# Refining a nanobody against a DUF1896 family protein

The starting design is a 118-residue nanobody modelled against a DUF1896 family protein from Bacteroidales. All structures and effects described here come from computation, not experiment.

Target: MVHSKYYKELKQYLEDYHPNLVKDEEFITTRSELAQETFIECSREGMNIEECQNEVNEVLYSGLHFSLYQLVEDIIEEMNLSFSDKDKFIMQMFLLIQPIAEKYKLDDNFERTSEYDKLYTEISQHINQYIKDYELQ

Starting design: EVQLVESGGGLVQPGRSLTLSCAASGFLTDSNFLGWYRQAPGKQRELVAAILSEYTSYADSVKGRFTISRDNAKNSIYLQMNSLRPEDTALYYCARKYSPYDPLGSVWGQGTQVTVSS

Numbering is sequential along each chain, with no antibody scheme. The binder's Phe33 (CDR1), Leu47 (framework), and Leu52, Tyr55 and Ser57 (CDR2) cover a helical surface around target Leu95. Nearby, binder Tyr37 and Lys97 make polar contacts with target Glu102. CDR3 also forms salt bridges from Arg96 to target Asp24 and from Asp102 to target Arg31.

Each step modifies the template, meaning the best design so far.

## 1. Position 33

With proline in place of Phe33, predicted binding is much weaker. The phenylalanine lies against target Phe94, Leu95 and Gln98, whereas the variant finds no reliable placement. Proline probably sacrifices this packing and may distort the backbone.

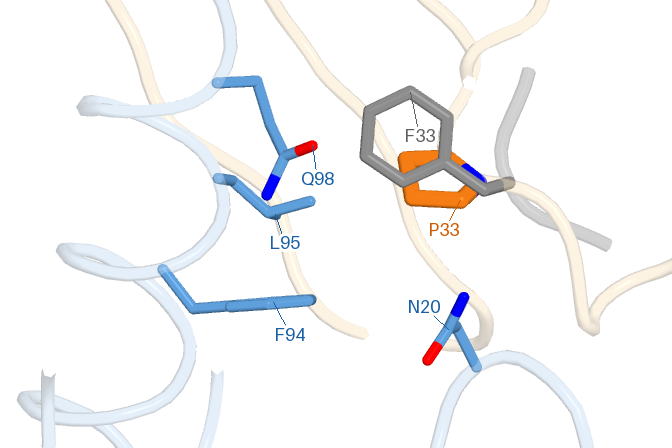
Proline (orange) in place of Phe33 (gray), with target Phe94, Leu95 and Gln98 (blue). These views use one predicted model apiece and draw its polar contacts as dashes; the description keeps to bonds found in a majority of the models.

## 2. Positions 57, 97 and 99

Isoleucine in place of Ser57, tyrosine in place of Lys97 and isoleucine in place of Ser99 are predicted to be severely damaging. No convincing complex forms. Crowding at target Leu95 and Leu96, or losing the salt bridge to target Glu102, could be responsible.

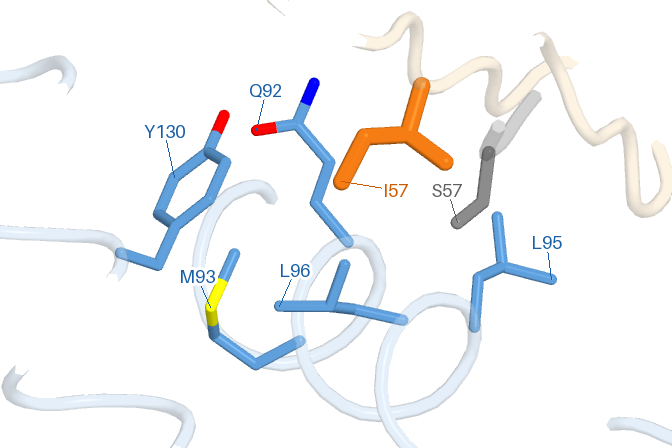
Isoleucine in place of Ser57, beside target Gln92, Leu95 and Leu96.

## 3. Positions 55, 57 and 96

Glutamate in place of Tyr55, valine in place of Ser57 and lysine in place of Arg96 sharply weaken predicted binding, leaving the pose uncertain. Among the possible causes, glutamate cannot reproduce the ring's packing against target Lys88, Met91 and Gln92.

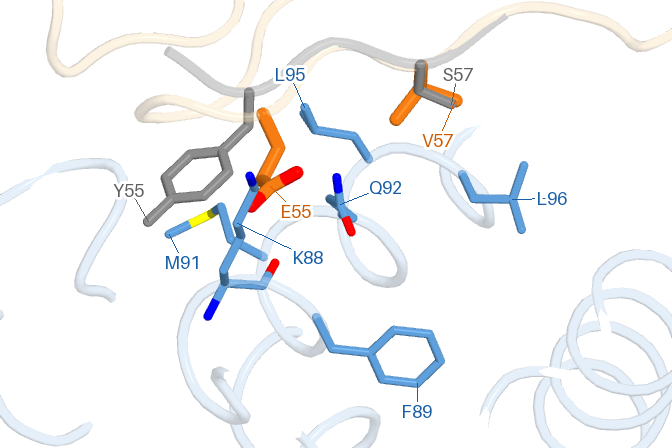
Glutamate and valine in place of Tyr55 and Ser57, overlaid on the template's pose near target Lys88, Met91 and Leu95.

## 4. Positions 33, 52 and 96

With threonine in place of Phe33, isoleucine in place of Leu52 and glycine in place of Arg96, predicted binding is far weaker. No dependable pose emerges, perhaps because the swaps both alter the cover over target Leu95 and remove the salt bridge to target Asp24.

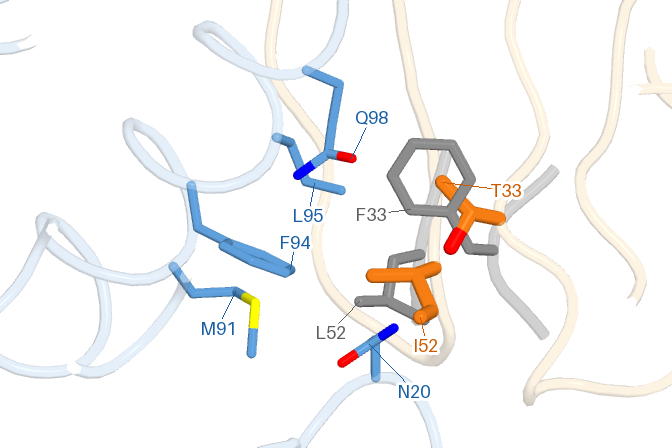
Threonine and isoleucine in place of Phe33 and Leu52, around target Leu95.

## 5. Positions 31, 56 and 101

Threonine in place of Ser31, alanine in place of Thr56 and methionine in place of Tyr101 are predicted to be very damaging. The variant cannot be placed confidently. Disturbing Ser31's contact with target Lys23, or Tyr101's with target Gly63 and Leu106, may contribute.

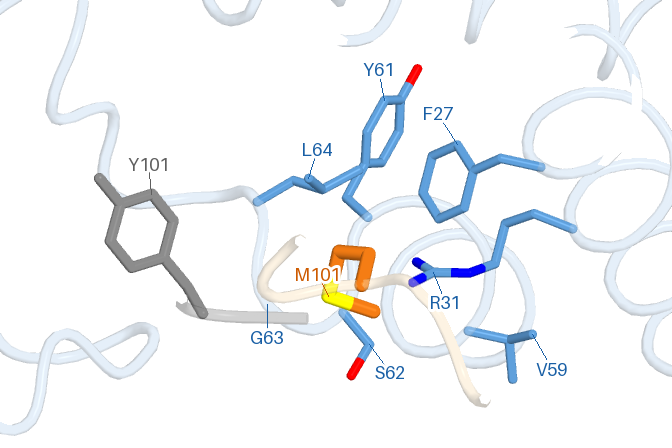
Methionine in place of Tyr101, overlaid on the template's pose near target Phe27 and Gly63.

## 6. Positions 31, 33 and 56

Glycine in place of Ser31, leucine in place of Phe33 and isoleucine in place of Thr56 are predicted to be tolerated, with no clear gain. Leucine still meets target Leu95 and Gln98, suggesting that an aromatic ring is not essential. The pose shifts, and binder Tyr37 loses target Glu102 while binder Leu47 gains target Leu96. The template stays unchanged.

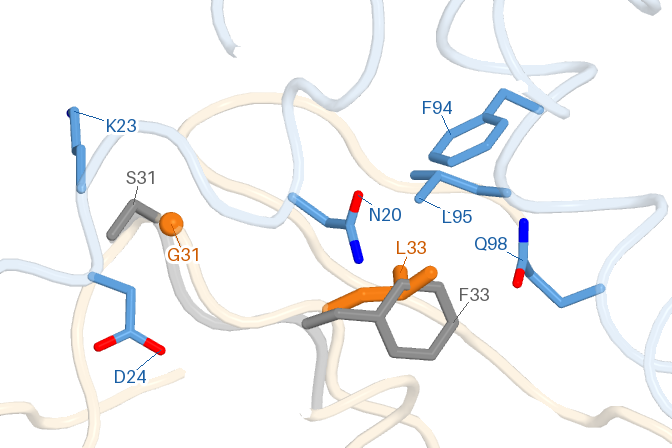
Glycine and leucine in place of Ser31 and Phe33, with target Lys23, Leu95 and Gln98.

## 7. Positions 32, 57 and 106

With arginine in place of Asn32, alanine in place of Ser57 and leucine in place of Ser106, predicted binding is stronger. All three enter the template.

Where asparagine only grazes target Asp24, the longer, positive arginine forms salt bridges with target Asp24 and Glu26. Alanine, lacking serine's hydroxyl, plausibly suits target Leu95 and Leu96 better, and also meets target Gln92. Leucine adds packing against target Glu102.

The pose shifts: binder Ser53 and Glu54 engage target Lys23, while binder Lys97 and Asp102 lose their salt bridges. No single swap can take the credit.

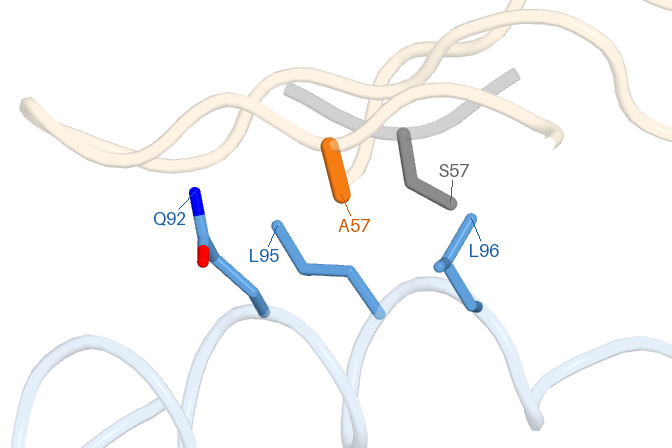
Alanine in place of Ser57, with target Gln92, Leu95 and Leu96.

## 8. Positions 57, 97 and 100

Serine in place of Ala57, aspartate in place of Lys97 and glutamate in place of Pro100 make predicted binding much weaker, with no trustworthy pose. In the template, Lys97 hydrogen-bonds to target Gln98 and Pro100 rests on target Leu21. Acidic replacements may suit neither role.

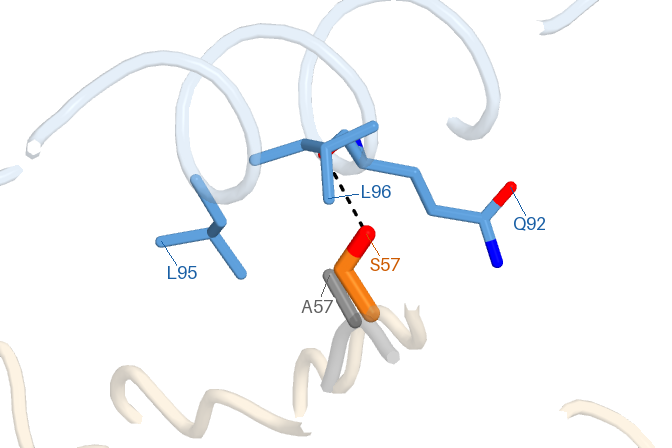
Serine in place of Ala57, with target Gln92, Leu95 and Leu96.

## 9. Position 102

Glycine in place of Asp102 is predicted to be highly damaging, and the complex becomes uncertain. Contacts do not explain this, since the aspartate has no persistent target partner in this template. Glycine might make CDR3 too flexible.

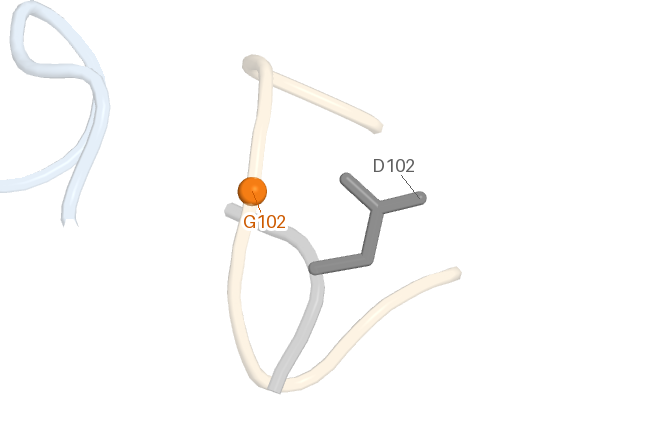
Glycine in place of Asp102, with no target residue close enough to draw.

## 10. Positions 52, 99 and 102

Methionine in place of Leu52, asparagine in place of Ser99 and glycine in place of Asp102 greatly weaken predicted binding. No reliable pose remains. Leu52's packing on target Asn20 and Leu95 may suffer, but the glycine alone could account for the loss.

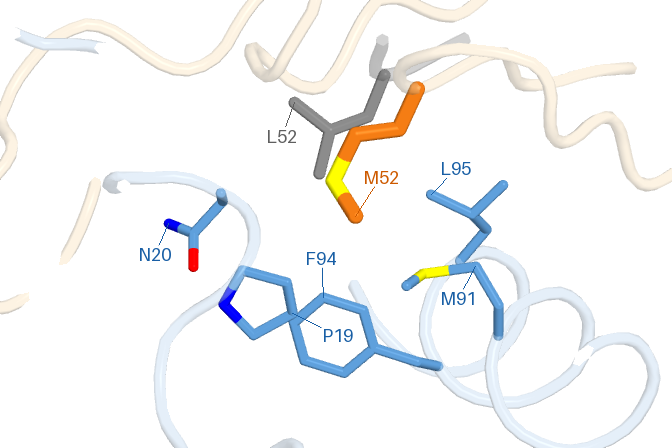
Methionine in place of Leu52, near target Asn20 and Leu95.

## 11. Positions 33, 57 and 101

With methionine in place of Phe33, aspartate in place of Ala57 and isoleucine in place of Tyr101, predicted binding is far weaker and the placement unresolved. Aspartate is a plausible culprit, because burying a charge against target Leu95 and Leu96 should be costly.

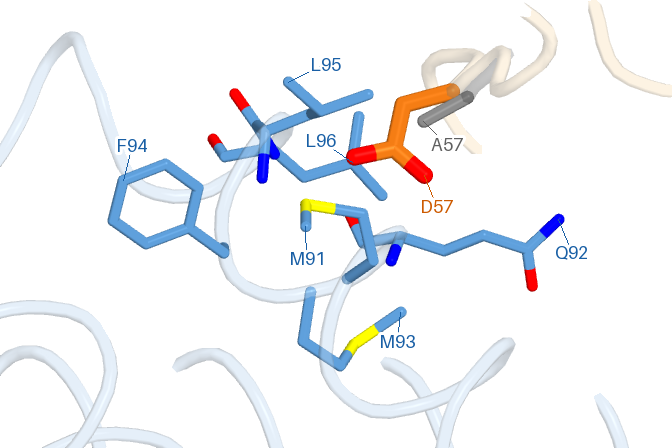
Aspartate in place of Ala57, overlaid on the template's pose beside target Leu95 and Leu96.

## 12. Positions 54, 57 and 101

Glutamine in place of Glu54, serine in place of Ala57 and aspartate in place of Tyr101 are predicted to be severely damaging. No credible complex results. The swaps remove the charge paired with target Lys23 and bring polar groups toward target Leu95 and Phe27, any of which could hurt.

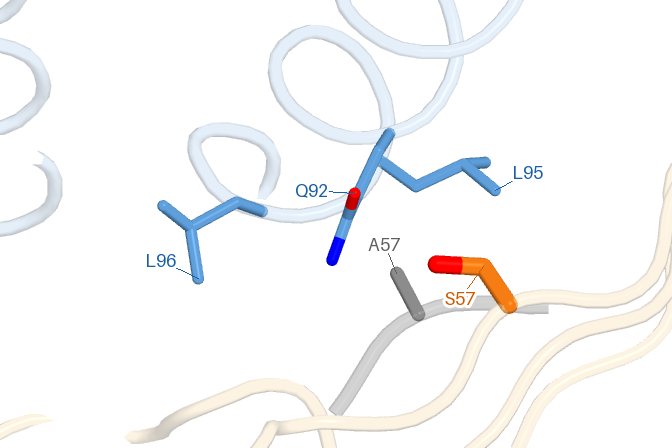
Serine in place of Ala57, beside target Gln92, Leu95 and Leu96.

## 13. Position 101

Serine in place of Tyr101 gives weaker predicted binding. Tyrosine leans on target Phe27, whereas serine, probably too short, makes no lasting contact. The salt bridge from binder Glu54 to target Lys23 also disappears.

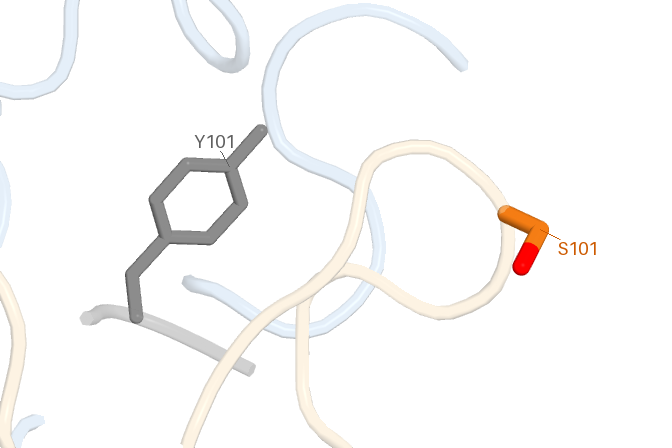
Serine in place of Tyr101, with the template overlaid on the new pose and no target residue near enough to show.

## 14. Positions 32, 57 and 97

With asparagine in place of Arg32, serine in place of Ala57 and asparagine in place of Lys97, predicted binding falls steeply and no pose is convincing. Two swaps reverse changes from step 7. Losing the salt bridges to target Asp24 and Glu26 probably contributes.

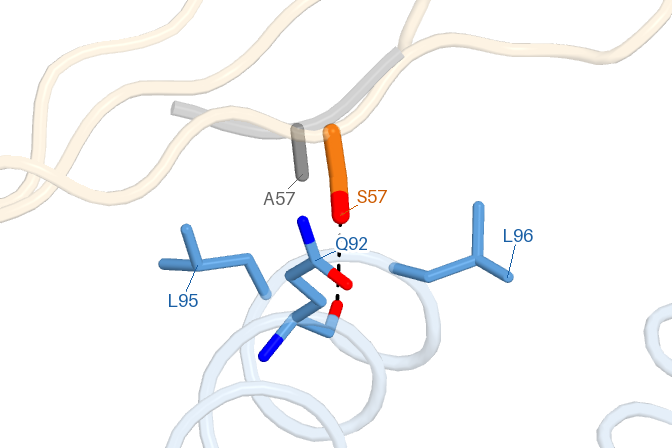
Serine in place of Ala57, near target Gln92, Leu95 and Leu96.

## 15. Position 101

Isoleucine in place of Tyr101 is predicted to be advantageous and joins the template. Both side chains contact target Phe27, so the gain may reflect a better fit of the compact, nonpolar group. This suggests that the loss in step 11 depends on its other swaps.

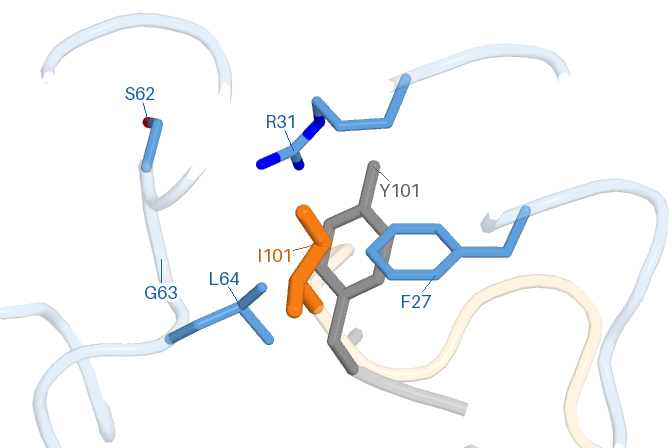
Isoleucine in place of Tyr101, with target Phe27, Arg31 and Gly63.

## 16. Positions 29, 53 and 99

Serine in place of Thr29, leucine in place of Ser53 and asparagine in place of Ser99 strengthen predicted binding, and all are carried forward.

Leucine trades serine's hydrogen bond to target Lys23 for packing, plausibly along lysine's hydrocarbon stem, and binder Glu54 loses its salt bridge there. Binder Ser31 switches from packing against that lysine to hydrogen-bonding with its backbone, while binder Ile101 gains target Gly63. Positions 29 and 99 have no consistent target contact before or after, though indirect effects remain possible.

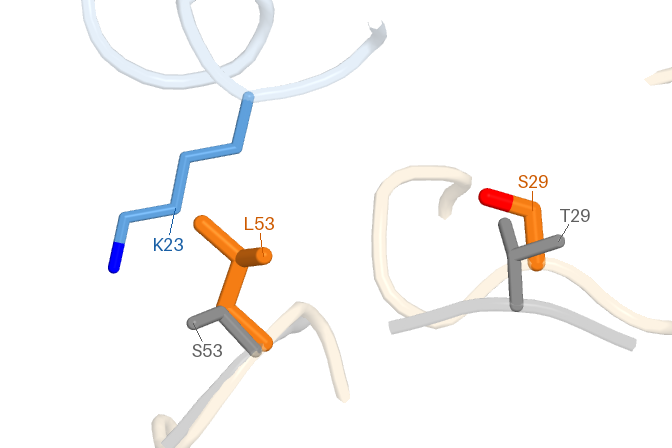
Leucine and serine in place of Ser53 and Thr29, with target Lys23.

## 17. Positions 32, 97 and 100

Histidine in place of Arg32 and aspartate in place of both Lys97 and Pro100 leave predicted binding much weaker. The binder sits differently, with its Asp97 against target Lys5. Position 32 loses its salt bridge to target Asp24, and position 100 leaves target Leu21 and Phe27, a nonpolar patch that probably disfavors aspartate.

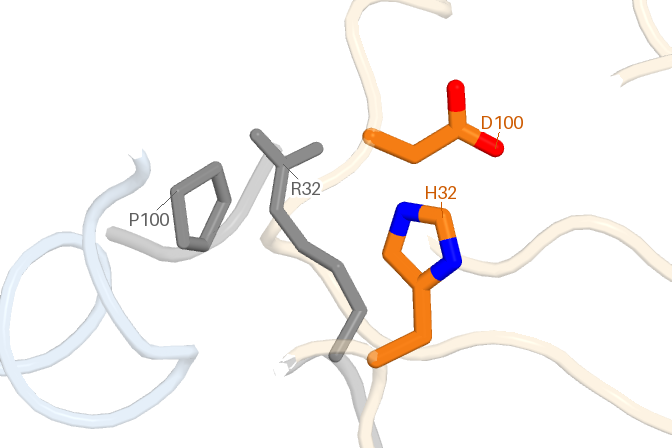
Histidine and aspartate in place of Arg32 and Pro100, with the template overlaid on the new pose and no target residue within drawing range.

## What this target wants

The best design combines steps 7, 15 and 16. Its interface is confidently modelled, and predicted binding is far stronger than at the start.

Final design: EVQLVESGGGLVQPGRSLTLSCAASGFLSDSRFLGWYRQAPGKQRELVAAILLEYTAYADSVKGRFTISRDNAKNSIYLQMNSLRPEDTALYYCARKYNPIDPLGLVWGQGTQVTVSS

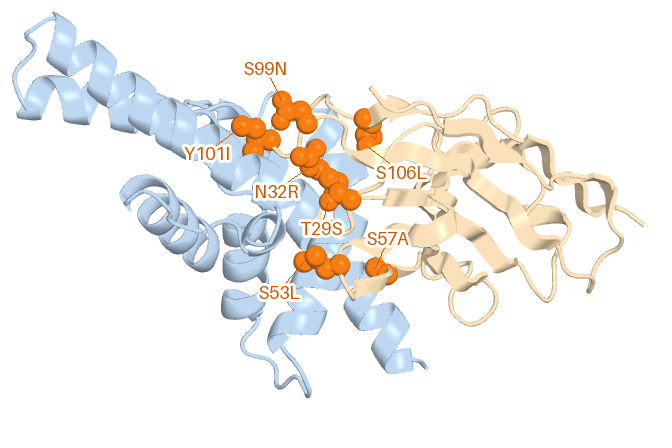
The final complex, with the target pale blue, the binder pale orange and changed side chains as orange spheres.

The predictions favor nonpolar cover around target Leu95 and Leu96, supplied by binder Phe33, Leu47, Leu52 and a small Ala57, with Tyr55 against target Lys88 and Met91. Leucine also appears tolerable at position 33.

Around the target's Lys23 and Asp24, they favor binder Ser31 for a hydrogen bond to the backbone, Arg32 for positive charge and Leu53 for packing. Target Leu21 and Phe27 suit the binder's nonpolar Pro100 and Ile101.

They disfavor proline at binder position 33, serine at 101 and glycine at 102, even though the last lacks a steady contact. Acidic residues at 55, 57, 97, 100 and 101 also look risky, although that evidence comes only from combined swaps.